Client: My target is the Tetratrico peptide repeat group 5 domain-containing protein from Micrococcaceae.

Target sequence: MIGTLNEQIEAFWRSAKGKSSQKLREELDELLAQRPAGDAVVLFEQASLHDYLGEEAQAVEPYRAAIATGLDPEKLDEARIQLASTLRNLGETGQAVQLLQLIQASSHVYRDAQAFLALALHDAGDHQEALRVALQTLAPTLSLYGRPVHDYAKELAGTI

Starting binder: QSEEEEEEEFAILLLAIVIEIIEAVIEELEESGDDSEETKERLARLKADLEFFEENLAERLSQ

This is the structural model for those sequences.
Amino acid sequence: MIGTLNEQIEAFWRSAKGKSSQKLREELDELLAQRPAGDAVVLFEQASLHDYLGEEAQAVEPYRAAIATGLDPEKLDEARIQLASTLRNLGETGQAVQLLQLIQASSHVYRDAQAFLALALHDAGDHQEALRVALQTLAPTLSLYGRPVHDYAKELAGTI
Amino acid sequence: QSEEEEEEEFAILLLAIVIEIIEAVIEELEESGDDSEETKERLARLKADLEFFEENLAERLSQ
Repeated sequence: MIGTLNEQIEAFWRSAKGKSSQKLREELDELLAQRPAGDAVVLFEQASLHDYLGEEAQAVEPYRAAIATGLDPEKLDEARIQLASTLRNLGETGQAVQLLQLIQASSHVYRDAQAFLALALHDAGDHQEALRVALQTLAPTLSLYGRPVHDYAKELAGTI
Repeated sequence: QSEEEEEEEFAILLLAIVIEIIEAVIEELEESGDDSEETKERLARLKADLEFFEENLAERLSQ
């Protein structure tokens, strides 16, 4: 039996390496034909293929459309990170920052989002805020390893 | 083991990011021309933090 569309899309991505851009477009278009052209999943996967092919400028509007149309909460935050990464690569760092700031601490990708946020703030020249975010994200990792860093916890909890 | 390796890789990445950003902040403050006691104290703290994070990164990479 054919799996769900999500399972078919996952299989598509697992097998994508080594295929030509034309073959990838044809295969993905065939899968996505199962849903309306304006569907959020369709738009998201179309944007993702543009990114995969190095067509970052072409990925932006389909990502935005997918987000505006409505993705499930977990996929929404993943799409925000992907779009922010694409915008960062295109030099649109302010927009990347704005997207990443929408991702709340309850998100399953919050830690990844904060790492990308630090990079985007750094690229935008806001180095002091970038540092604050990077240190905030790093601090639990230092505590998890526990080694010589407990004495330094006061510095991380203070003002930088 | 894979989760432990991913966590270590994430920590190494974050340390590298923190180091690069601290260096940029130090550079901005030094180039600002602000020689107030507040700025001197902040520079001293940032340089100590930089040394700490560089040592932590080097320690992790040696393992």

Consultant: All structures and binding outcomes here are computed predictions, not laboratory measurements.

Client: The first trial changes the binder's first helix: E to K at position 8, F to M at position 10 and L to G at position 14. How does it fare?

Consultant: It ranks far lower than the start, which remains the reference, our best design so far. E8 has no steady contact, but F10 and L14 together cover the target's R111, A115, T137 and L138. The variant has no reliable predicted pose. Glycine removes a side chain and tends to destabilize helices, a plausible cause, though any of the replacements could contribute.

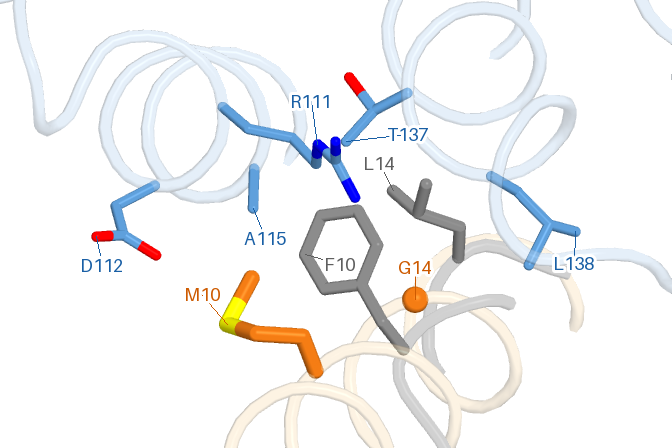
F to M at position 10 and L to G at position 14 near target R111, A115, T137 and L138, with old side chains gray, new ones orange and target residues blue. Throughout, dashed lines are the polar contacts of just the one model drawn; only those that persist from model to model count as bonds in the text.

Client: What about V to K at position 18, E to T at position 28 and R to L at position 42?

Consultant: These are computed to be strongly unfavorable, leaving the binder's placement uncertain. In the reference, V18 rests against the target's A134 and L135, E28 meets H127, and R42, in the second helix, hydrogen-bonds to Q128. Burying lysine's charge in a nonpolar patch is probably costly, but this trial cannot separate the effects.

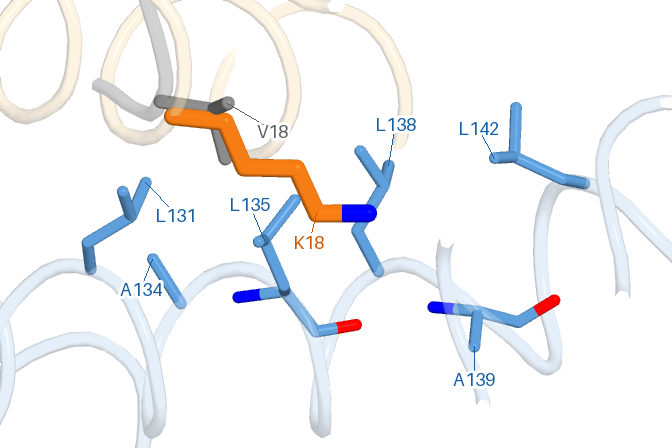
V to K at position 18, overlaid on the earlier pose near target A134, L135 and L138.

Client: And R to K at position 42 alone?

Consultant: The rank is about the same, so the reference stays. The hydrogen bond to the target's Q128 disappears, and K42 only grazes T159. That bond therefore seems dispensable.

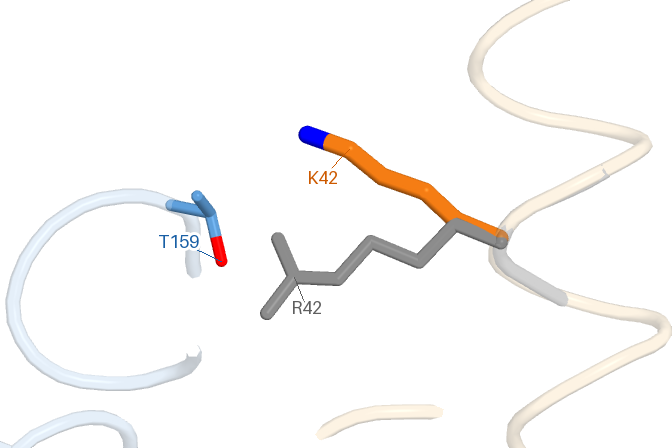
R to K at position 42 near target T159, with the old binder overlaid on the new pose.

Client: How about A to L at position 24 with F to L at position 53?

Consultant: That pair ranks far lower, and no dependable pose emerges. A24 in the first helix sits against the target's H127, while F53 in the second covers L135 and L138. Leucine might crowd the former site or underfill the latter.

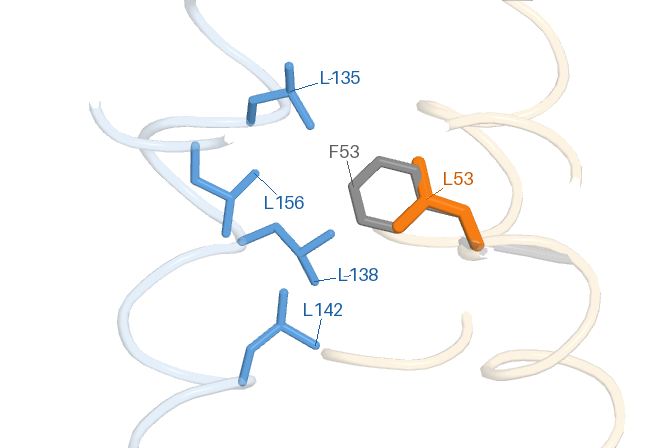
F to L at position 53, overlaid on the earlier pose near target L135 and L138.

Client: Suppose we take E to W at position 20 and F to L at position 52?

Consultant: The ranking hardly moves, and neither is kept. E20 lies against the target's H122, and tryptophan reaches L119 as well. L52 brushes Y152, where F52 has no steady partner. Extra contact does not necessarily improve predicted binding.

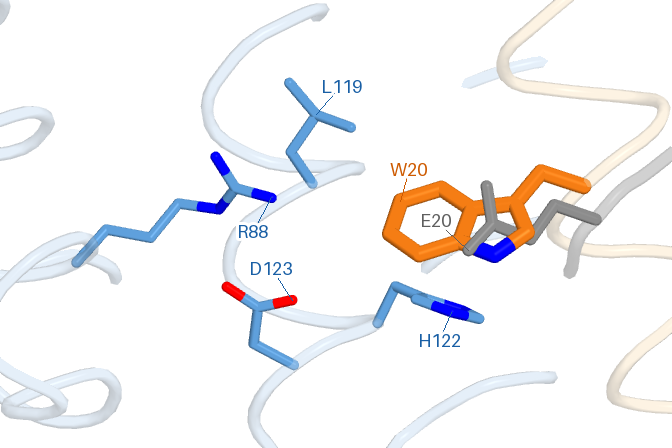
E to W at position 20 near target L119 and H122.

Client: What comes of I to F at position 22 with F to R at position 52?

Consultant: The combination is computed to be unfavorable. F22 keeps isoleucine's contact with the target's L131 and adds L135, but the binder's E20 loses H122. Position 52 has no steady target contact either way. The ring may nudge the first helix, or arginine may disturb the binder's own packing.

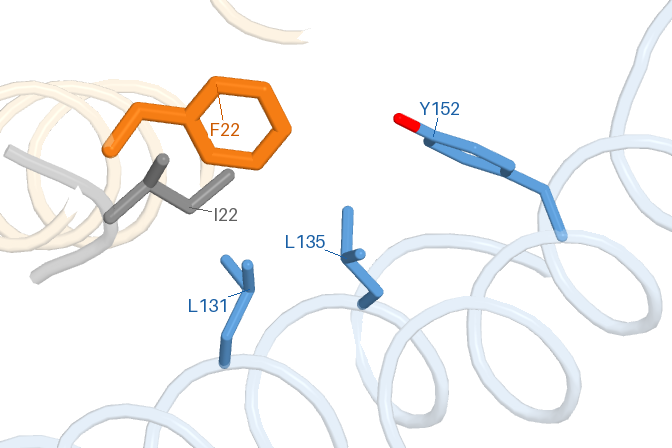
I to F at position 22 near target L131 and L135.

Client: Then E to M at position 4, E to K at position 20 and I to V at position 21?

Consultant: This variant falls far below the reference, with no trustworthy pose. E4 has no steady partner and E20 meets the target's H122, whereas I21 nestles among H122, H127, A130 and L131. The shorter valine may leave that pocket partly empty, though its effect is not isolated.

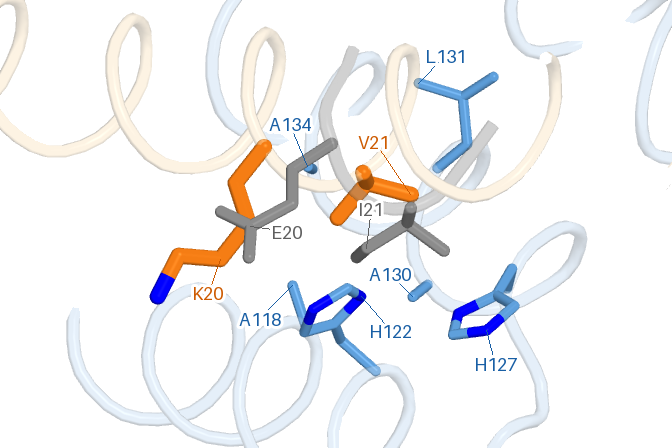
I to V at position 21 and E to K at position 20 near target H122, H127, A130 and L131.

Client: What does L to F at position 13 do?

Consultant: It ranks higher and becomes the reference. L13, in the first helix, has no steady target contact, while F13 reaches the target's A115 and F116. The larger ring probably extends the nonpolar interface.

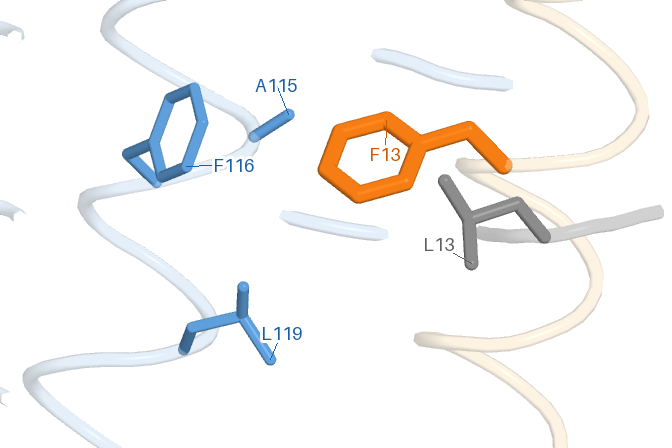
L to F at position 13 near target A115, F116 and L119.

Client: And E to K at position 20 by itself?

Consultant: It is computed to be unfavorable. E20 now only skims the target's H122, and lysine lies more fully against it, so the contacts do not explain the drop. Since tryptophan appears tolerated here, the positive charge may be the difficulty.

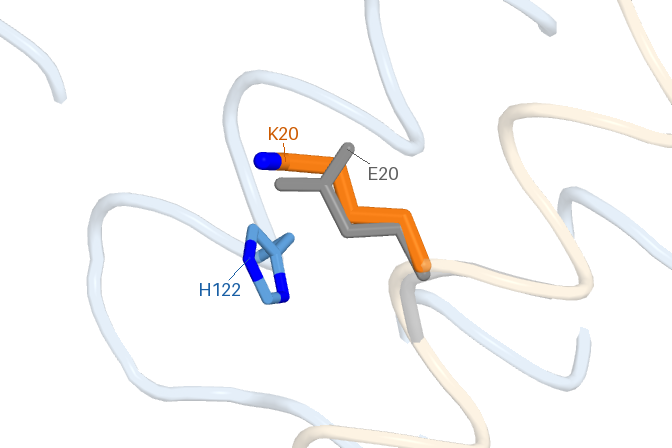
E to K at position 20 beside target H122.

Client: How do E to P at position 3, E to K at position 23 and D to L at position 49 fare?

Consultant: Together they rank higher, and all are carried forward. Positions 3 and 23 have no steady target contact before or after. In the second helix, L49 gives up aspartate's hydrogen bond to the target's Y152 but still lies against it. The binder's V18 also gains L138, I21 gains A118 and V25 gains L131. Leucine may suit the aromatic surface and help seat the binder, but the credit belongs to the group.

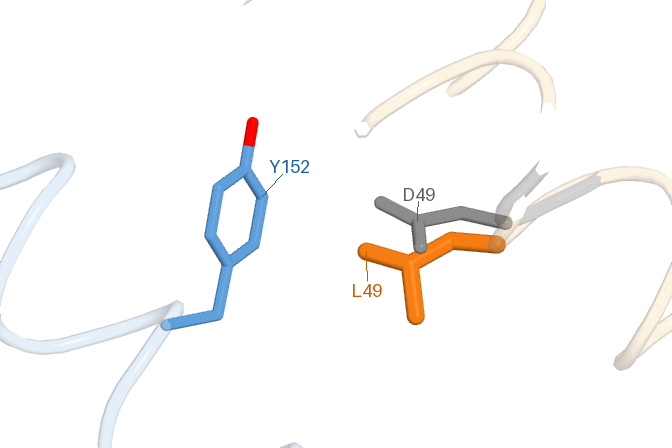
D to L at position 49 beside target Y152.

Client: What if we follow with L to R at position 49?

Consultant: The design ranks lower, so leucine stays. R49 still meets the target's Y152 and adds a salt bridge to E155, while the binder's I21 regains H127. However, the contacts just gained by V18, I21 and V25 vanish. This suggests that a nonpolar side chain here supports the first helix's fit, which matters more than the salt bridge.

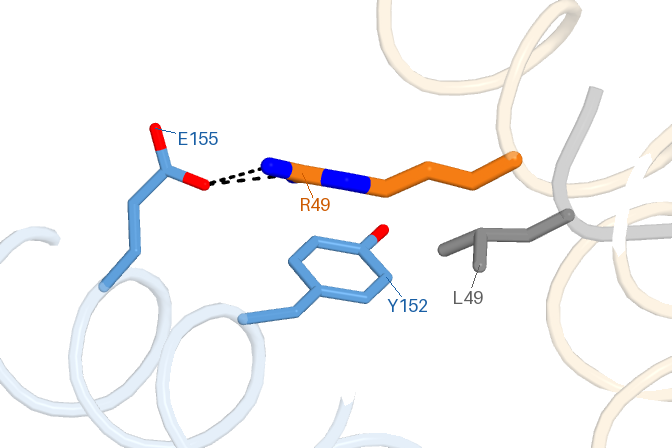
L to R at position 49 near target Y152 and E155.

Client: What about F to Y at position 10 with E to K at position 54?

Consultant: The pair is computed to be unfavorable. Y10 stays against the target's R111 and hydrogen-bonds to its backbone and to D112, but gives up phenylalanine's contacts with A115, T137 and T141. The binder's F13 also loses L119, and L14 loses A115. The hydroxyl may draw the ring out of its seat, although position 54, without target contact in either form, could contribute.

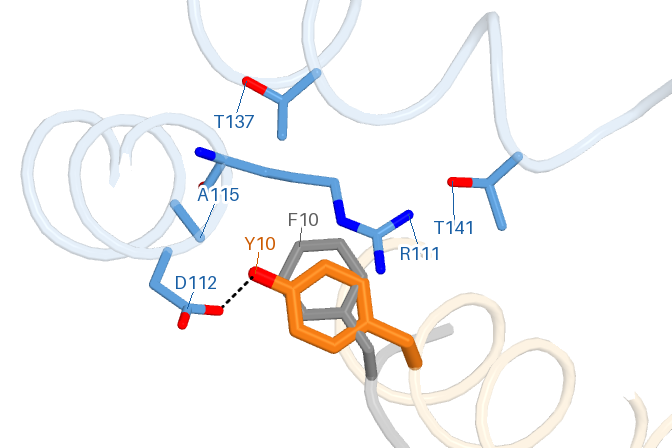
F to Y at position 10 near target R111, D112, A115, T137 and T141.

Client: And L to F at position 29 with F to Y at position 52?

Consultant: This ranks higher and gives us a new reference. Neither original residue has a steady target contact. F29, in the first helix, now grazes the target's Q128, and Y52 brushes the loop residues L142 and Y145, while the binder's F13 loses L119. Such light contacts do not clearly explain the gain or show which replacement supplies it.

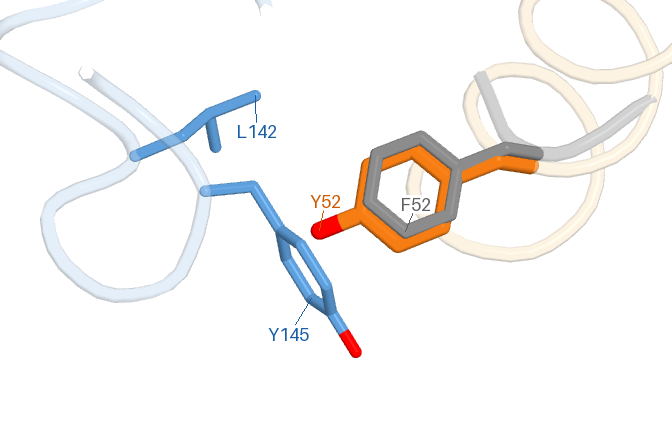
F to Y at position 52 near target L142 and Y145.

Client: How does L to I at position 14 do with E to K at position 41?

Consultant: They are computed to be roughly neutral and are not adopted. I14 retains leucine's contacts with the target's A115, T137 and L138 and adds A134. Position 41 has no steady partner either way. The binder's F10 picks up T141, and F13 picks up A115 and F116. The site at 14 seems to accept either nonpolar shape.

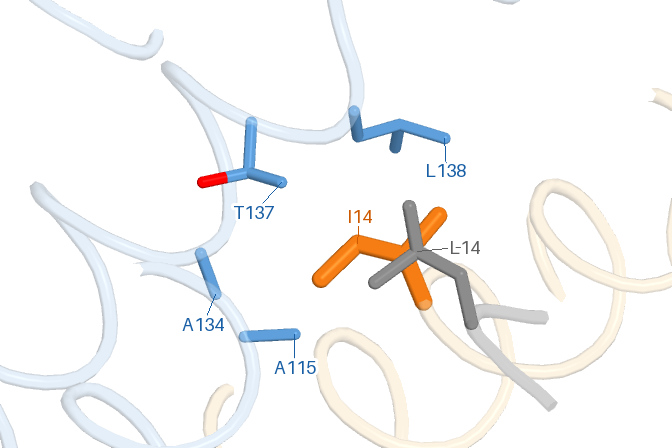
L to I at position 14 near target A115, A134, T137 and L138.

Client: What happens with F to L at position 10 and R to Y at position 45?

Consultant: The rank drops. L10 keeps the target's R111 but loses A115 and T137. In the second helix, R45 lies against Y152 and forms a salt bridge with E155, whereas Y45 meets L156 instead. The binder's E7 gains a hydrogen bond to T141, and F13 gains A115 and F116, evidently without compensating. Either the smaller side chain at 10 or the lost salt bridge could be responsible.

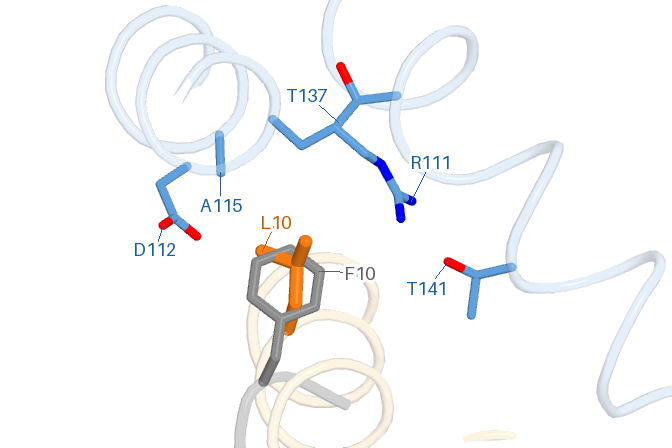
F to L at position 10 near target R111, A115 and T137.

Client: And Y to M at position 52?

Consultant: It ranks about level with the reference, so tyrosine stays. Light contact with the target's L142 and Y145 gives way to light contact with V149. Tyrosine's ring and hydroxyl thus seem inessential.

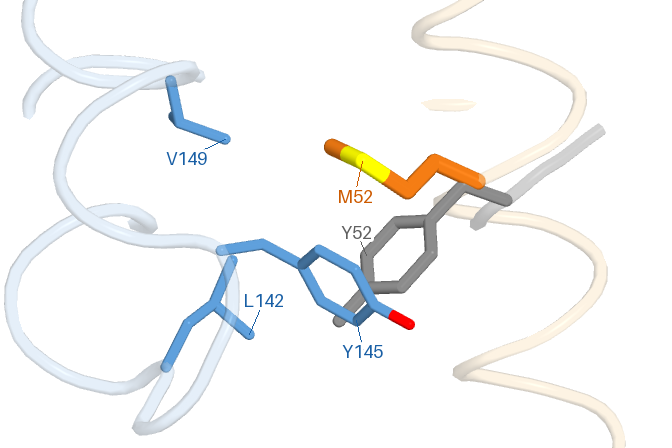
Y to M at position 52 near target L142, Y145 and V149.

Client: Which design is best overall, and what does this target want?

Consultant: The best carries P3, F13, K23, F29, L49 and Y52. It ranks far higher than the start, with a confidently predicted interface.

Final binder: QSPEEEEEEFAIFLLAIVIEIIKAVIEEFEESGDDSEETKERLARLKALLEYFEENLAERLSQ

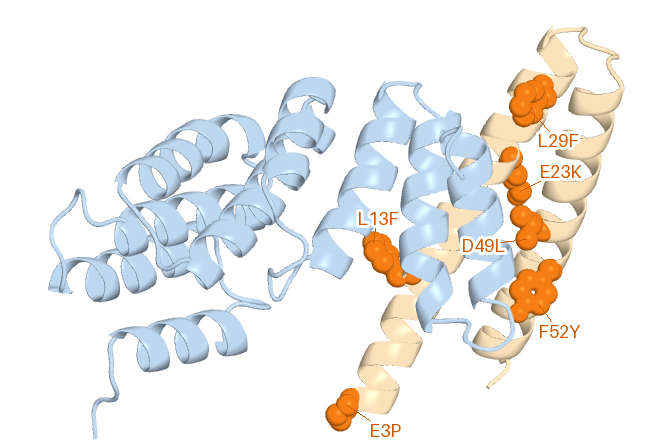
The whole final complex, with the target pale blue, the binder pale orange and side chains that differ from the start as orange spheres.

Consultant: The predictions favor a nonpolar face on the binder's first helix: phenylalanine at 10 against the target's R111, A115 and T137, leucine or isoleucine at 14 by L138, valine at 18 by A134, and isoleucine at 21 among A118, H122, A130 and L131. L15, I17, I22, A24 and V25 complete that face, and E7 pairs with R111. Phenylalanine at 13 is favorable, although its contacts vary between models and are not steady in the final one.

On the second helix, they favor L49 against the target's Y152, F53 over L135, L138 and V149, and R45 paired with E155. Positions 42 and 52 allow some variation.

The clearest replacements to avoid are lysine at 20 and arginine at 49. Shrinking 10, 14, 21 or 53, enlarging 22 or 24, or placing a charge at 18 also looks risky, though that evidence comes from combined replacements. Trading nonpolar packing for a new hydrogen bond or salt bridge is computed to be unfavorable in these trials.